A binder at this site had to fit a mixed surface, with long, positively charged side chains, exposed hydrophobic groups, and loops rich in glycine and proline. Burying such a surface means covering its nonpolar parts while finding partners for the polar groups that lose their water. The target was the dissimilatory-type sulfite reductase gamma subunit of Lawsonia intracellularis, and the binder was a 67-residue minibinder. All structures and binding outcomes here were computed, not measured.

Target sequence: MAEVIYKGKNFEVDEDGFLLNFENWGPEWVDYVKESEGISEVTDAHRKIIEFLQDYYKKNGIAPMVRIISKNTGYKLKEIYEFFPSGPGKGACRMAGLPKPTGCV

Starting binder: SPEEEEDFKALMEIFADWLKKQGLELYKQSESELYKLYVEWWKEQAISPGEFEKIWRYVLKKWKKNQ

This is the structural model for those sequences.
């Protein structure tokens, strides 16, 4: 367990940098992840994907597959990876304040 | 389906770009090394695994054609 201090706010994170307590999610967390990922601007496209992820996780208890993100938001797969260079997990789910998704084979 | 195949093509290209950022080329890997790299890439996607096998089969099919 570690902590991130950003613009005077303290965030508890797991060992991979994912937010531990969603009640602390907000604009400062989004801005922190934007800067840590080298994203120049959080656009309406980013926000649409984040909102979808949060809604989906709330209803299903797991993160969606990227094809589900694409189908439901209308963004192409390559666009989603352009918006979130670290991908839907480390990039998008982390910015959305969701716990580290479990990849399983 | 044609939509599914188009998506798998896009994901393979994303995987190939991820490999290139590490100095690796998809078609120059052995099958066993390619699978290990695919698993590593997939873990970074951190998304439900429902299509893991289907995407791998697509990648492997294209890799075999290039051999």
């Amino acid at each position: 367990m570690a902590e991130v201090i950003y613009k005077g706010k303290n965030f508890e994170v797991d060992e991979d940098g994912f937010l531990l307590n969603f009640e602390n999610w907000g604009p400062e967390w989004v801005d922190y992840v934007k800067e840590s990922e080298g994203i120049s601007e959080v656009t309406d496209a980013h926000r649409k994907i984040i909102e979808f992820l949060q809604d989906y996780y709330k209803k299903n208890g797991i993160a969606p597959m990227v094809r589900i993100i694409s189908k439901n938001t209308g963004y192409k797969l390559k666009e989603i990876y352009e918006f979130f260079p670290s991908g839907p997990g480390k990039g998008a789910c982390r910015m959305a304040g969701l716990p580290k998704p479990t990849g399983c084979v | 389906s044609p939509e599914e195949e188009e998506d798998f093509k896009a994901l393979m290209e994303i995987f190939a770009d991820w490999l290139k950022k590490q100095g690796l080329e998809l078609y120059k890997q052995s099958e066993s090394e390619l699978y290990k790299l695919y698993v590593e890439w997939w873990k970074e996607q951190a998304i439900s695994p429902g299509e893991f096998e289907k995407i791998w089969r697509y990648v492997l099919k294209k890799w075999k054609k290039n051999q």

## Step 1: I14F

I14F was expected to reduce affinity relative to the starting design. In the binder's first helix, I14 lay against target K78 and Y81. Phenylalanine kept these contacts and reached target L77, but binder E13 stopped packing on K78. The ring may have crowded its neighbour.

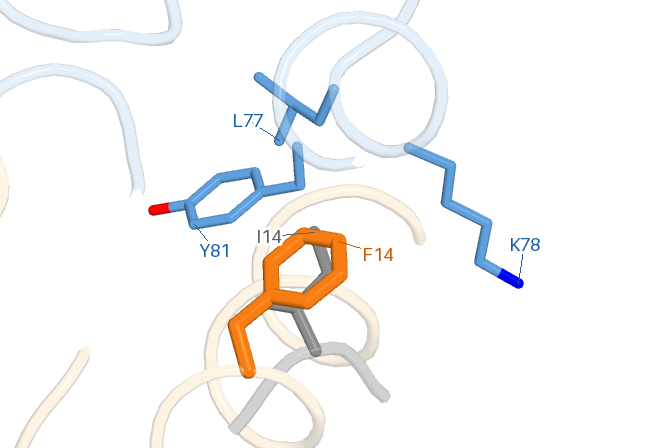
I14F beside target L77, K78 and Y81, with the old side chain gray, the new one orange and target residues blue. Dashes in these pictures mark polar contacts in a single prediction; the discussion ignores those that don't recur across predictions.

## Step 2: D7P

D7P was expected to hurt badly. Binder D7, also in the first helix, had rested on target R67 and L77 and formed a salt bridge with R67. The proline variant could not be placed reliably. Proline removes the charge and interrupts helical hydrogen bonding, and either could have mattered.

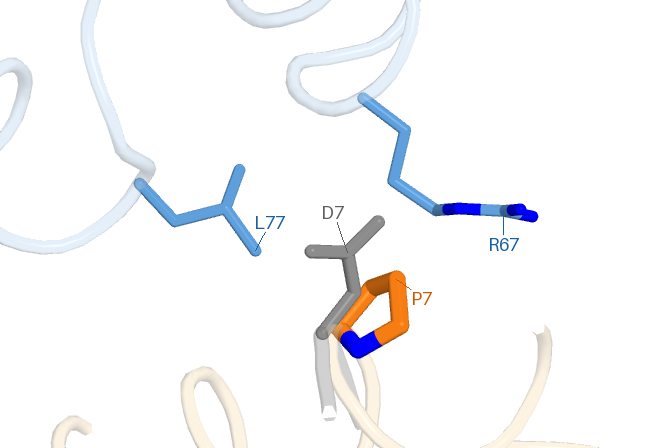
D7P with target R67 and L77.

## Step 3: I47R+F52Q

Together, I47R+F52Q were expected to reduce affinity. Binder loop residue I47 had covered target M65, V66 and P88. Arginine instead touched target G103 and hydrogen-bonded to the T102 backbone, while binder A46 lost target P101. Position 52, in the third helix, made no lasting contact with either side chain. Leaving the nonpolar patch was a plausible cost, though F52Q may have contributed.

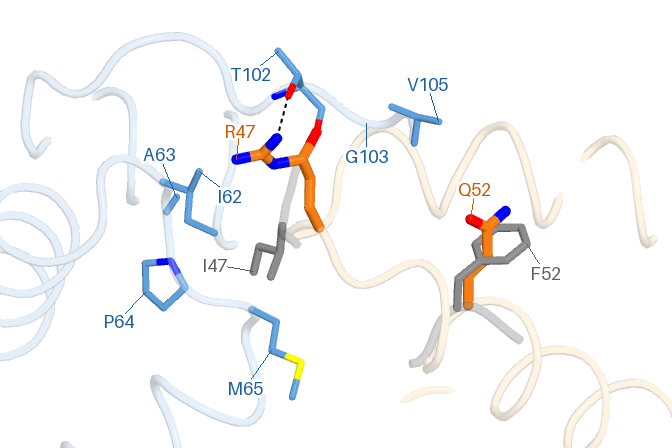
I47R+F52Q with target residues including M65, T102 and G103.

## Step 4: I14V

I14V was expected to hurt. The shorter valine retained target Y81 but no longer reached K78, which binder A10 also lost. With phenylalanine unfavourable too, this position seemed to need a close match in size and shape.

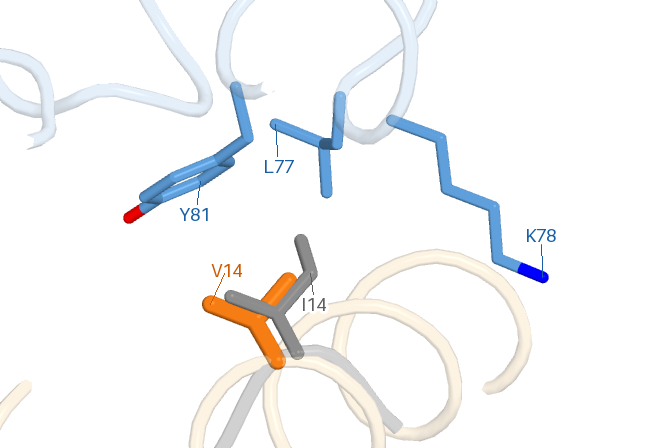
I14V near target L77, K78 and Y81.

## Step 5: E3I+I47F

The pair E3I+I47F was expected to lower affinity. Near the start of the first helix, isoleucine settled against target R67, which E3 had only grazed. F47 kept target V66 but gave up M65 and P88, and binder D7, A10 and I14 each lost packing. The ring may have shifted the binder, although its effect was not isolated.

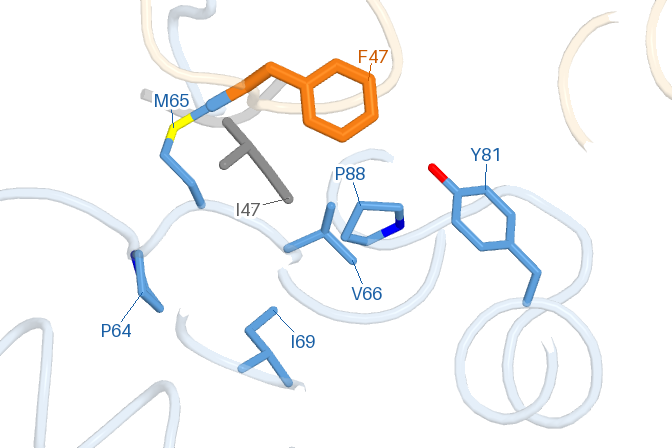
I47F with target residues including M65, V66 and P88.

## Step 6: K43R+Q45T

K43R+Q45T was expected to enhance affinity, and this design became the current lead. Both positions lay in the binder's second helix. R43 reached target C104, whereas lysine had no stable partner. T45 gave up glutamine's hydrogen bond to target Y81, but still packed on the ring, kept the backbone hydrogen bond with G89, and added S86 and G87.

Binder I47 gained target A63 and C93, while A46 lost P101. A compact threonine may have let the target loop sit closer, but neither mutation was tried alone.

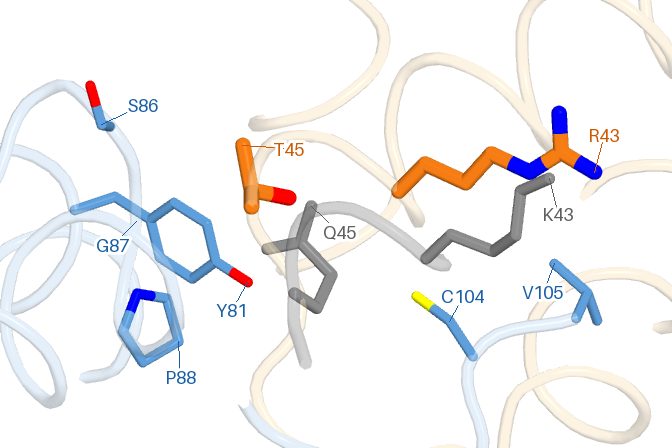
K43R+Q45T with target residues including Y81, S86, G87 and C104.

## Step 7: E13L+T45I

Against the new lead, E13L+T45I was expected to reduce affinity sharply. Leucine removed the first helix's salt bridge to target K78 and scarcely met that lysine. I45 kept only target Y81, losing S86, G87 and the G89 backbone bond. Binder I14, P49 and F52 also lost contacts. Both mutations removed polar interactions, so either could have been responsible.

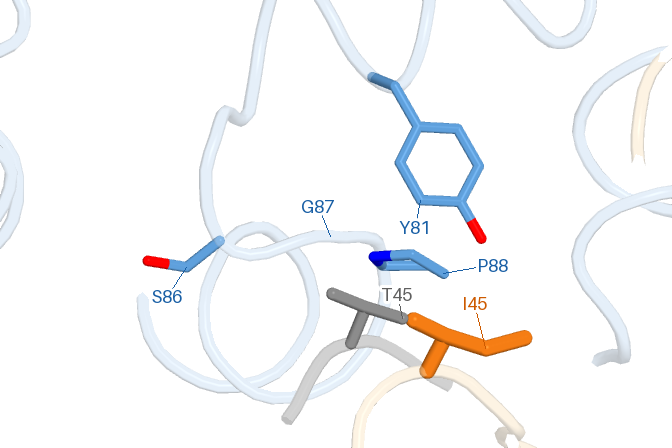
T45I beside target Y81, S86, G87 and P88.

## Step 8: E3P+E51H

A large loss of affinity was expected from E3P+E51H. Binder E3 had been peripheral, but loop residue E51 had lain against target M65 and paired with R67. The variant had no trustworthy bound structure. Losing that acid was a likely cause, although the proline could not be excluded.

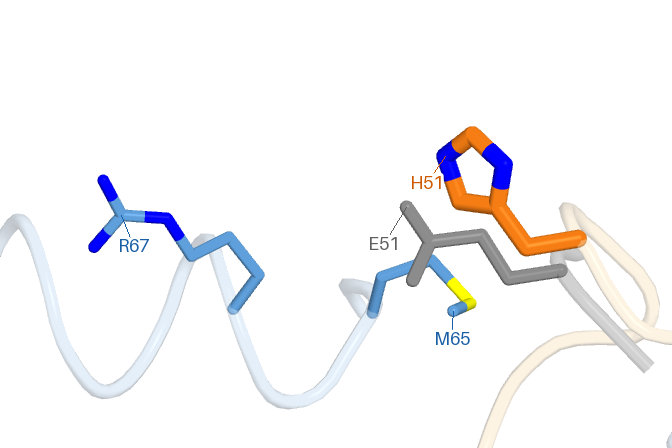
E51H with target M65 and R67.

## Step 9: E4P+D7E

E4P+D7E was expected to hurt severely. Binder E4 had only brushed target R67, while D7 formed a salt bridge with it. Glutamate preserved the charge at position 7, yet the binding arrangement became uncertain. Its extra length, or proline's effect on the first helix, might have been the cause.

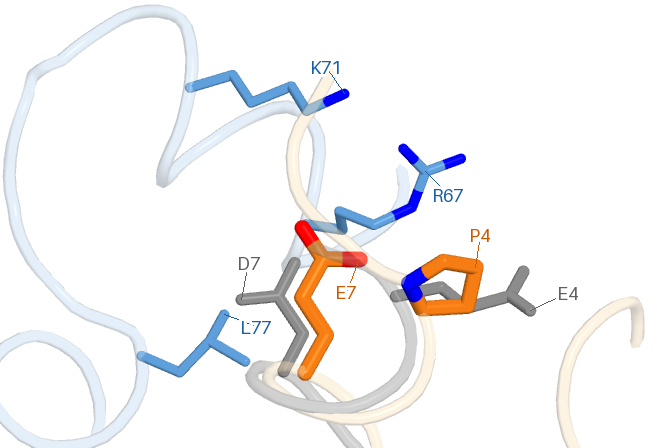
E4P+D7E near target R67, K71 and L77.

## Step 10: E51L

On its own, E51L was expected to reduce affinity greatly. Leucine touched target R67 but lost the salt bridge and the M65 contact. Binder E13 also stopped packing on target K78, and I14 on L77. Nonpolar contact apparently could not replace charge pairing here.

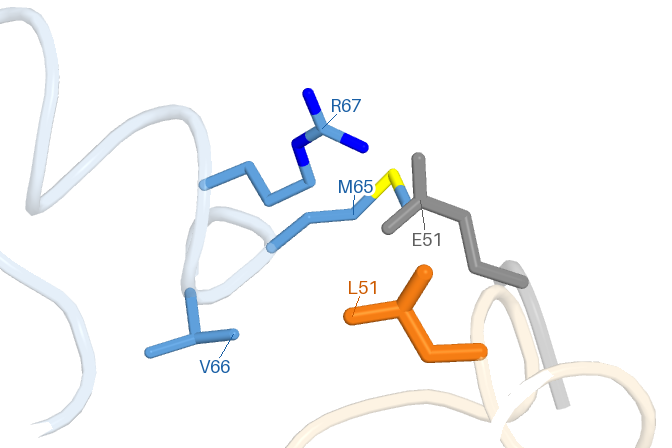
E51L beside target M65, V66 and R67.

## Step 11: A46H

A46H was expected to hurt. In the binder loop, alanine had just skimmed target G89 and P101, whereas histidine pressed against G89. No contact was lost elsewhere, so the contacts did not explain the result.

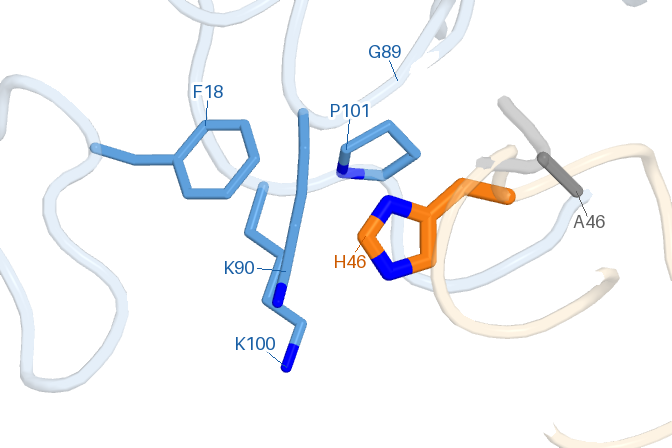
A46H with target residues including G89, K90 and P101.

## Step 12: E4Q+T45L

With E4Q+T45L, affinity was expected to fall steeply. Binder position 4 remained at the fringe of target R67. Like isoleucine earlier, L45 held target Y81 but lost S86, G87 and the G89 backbone bond, and binder I47 lost C93. The repeated pattern suggested that larger hydrophobic residues fitted this loop poorly, though both came with a second mutation.

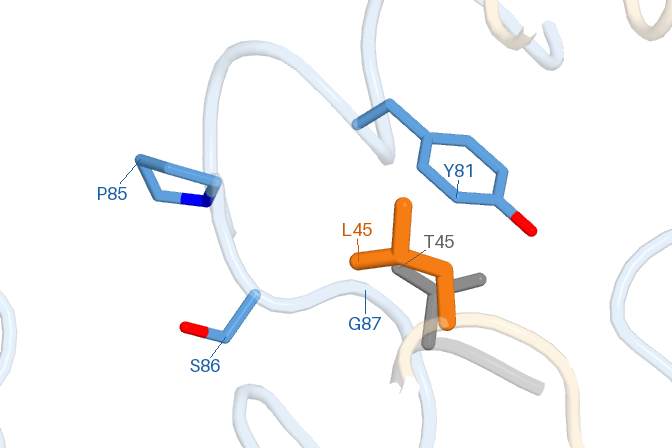
T45L beside target Y81, P85, S86 and G87.

## Step 13: I47T

I47T was expected to help, and it was carried forward. Isoleucine had touched target A63 through V66, along with P88, G89 and C93. Threonine kept P88 and C93 and added a hydrogen bond to the P64 backbone, while binder W41 gained target Y81. Unlike arginine or phenylalanine, it was probably small enough to stay in this recess while satisfying a backbone group.

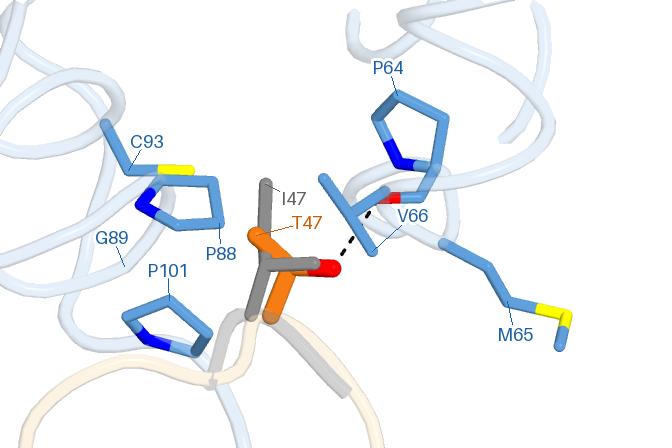
I47T with target residues including P64, P88 and C93.

## Step 14: E4D

E4D was expected to leave affinity essentially unchanged, so the current lead stood. Aspartate formed a salt bridge with target R67, but binder L11 stopped packing on that arginine. With binder D7 and E51 already paired to it, another acid may have had little to offer.

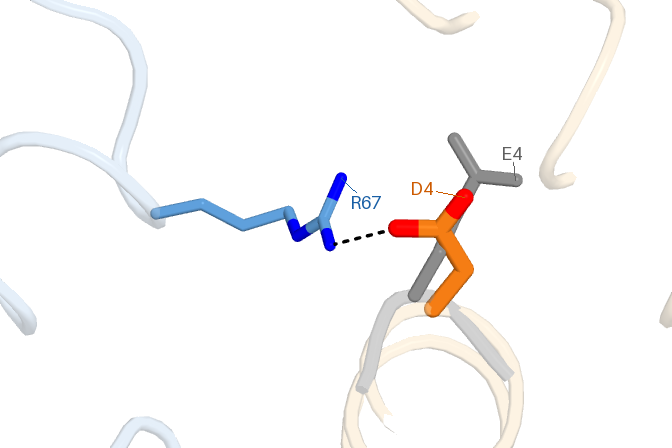
E4D beside target R67.

## Step 15: I14M+E51D

I14M+E51D was expected to hurt considerably. Methionine kept target K78 and Y81 but lost L77. D51 retained target M65 and the R67 salt bridge, though it no longer packed on R67. Binder L11 lost R67 too, and E13 lost both its packing and its salt bridge with K78. Preserving hydrophobicity and charge was apparently not enough, but the two effects could not be separated.

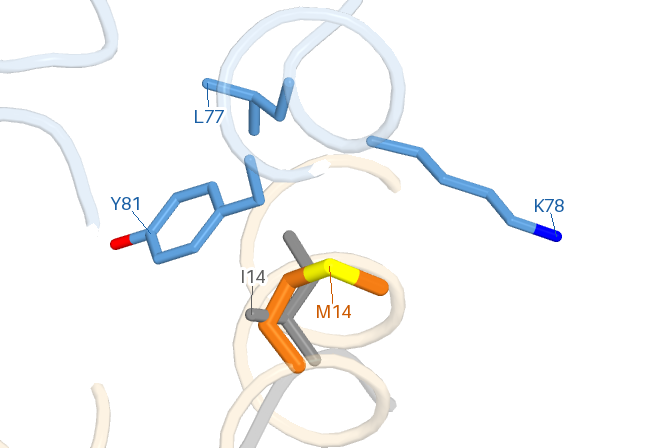
I14M near target L77, K78 and Y81.

## Step 16: S48N+G50R

S48N+G50R was expected to enhance affinity, and both mutations were kept. These binder loop positions had made only glancing contacts. N48 hydrogen-bonded to the target A63 backbone, both new side chains lay against M65, and binder R43 gained target V105. The backbone bond and fuller cover of the methionine could each have contributed.

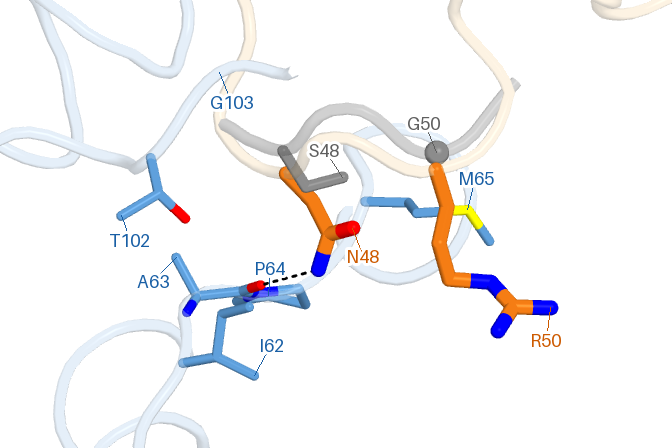
S48N+G50R with target residues including A63 and M65.

## The resulting design

The best design carried K43R+Q45T+I47T+S48N+G50R. It was expected to bind much more strongly than the start, and its interface was modelled with confidence.

Final binder: SPEEEEDFKALMEIFADWLKKQGLELYKQSESELYKLYVEWWRETATNPREFEKIWRYVLKKWKKNQ

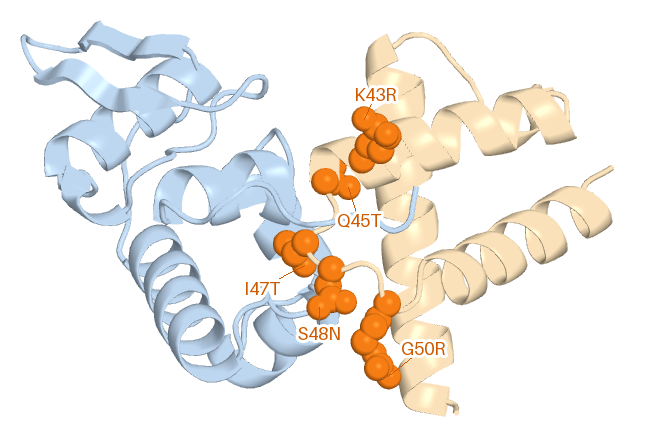
The final complex, with the target pale blue, the binder pale orange and side chains that differ from the start as orange spheres.

## What the target asked of a binder

The predictions favoured acids facing the target's basic residues: binder D7 and E51 at R67, and E13 at K78. Binder E3 also paired with target K71 in the final model. Beside these, binder A10, L11 and I14 covered the target's L77, K78 and Y81 patch, with isoleucine preferred at 14 over both valine and phenylalanine.

Against the target's loops, the predictions favoured compact polar residues that reached the backbone. Binder T45 lay by target Y81 and G87, with its main chain bonded to G89, while T47 bonded to P64 and N48 to A63. Binder R50 helped cover target M65, and R43, P49 and F52 met the target's C104 and V105 tail. Of the retained mutations, only I47T was supported on its own.

The models argued against bulky residues at binder positions 45 to 47, replacing the acids at 7 and 51, and proline in the first helix, although much of that evidence came from paired mutations. An added contact or salt bridge did not by itself mean higher predicted affinity.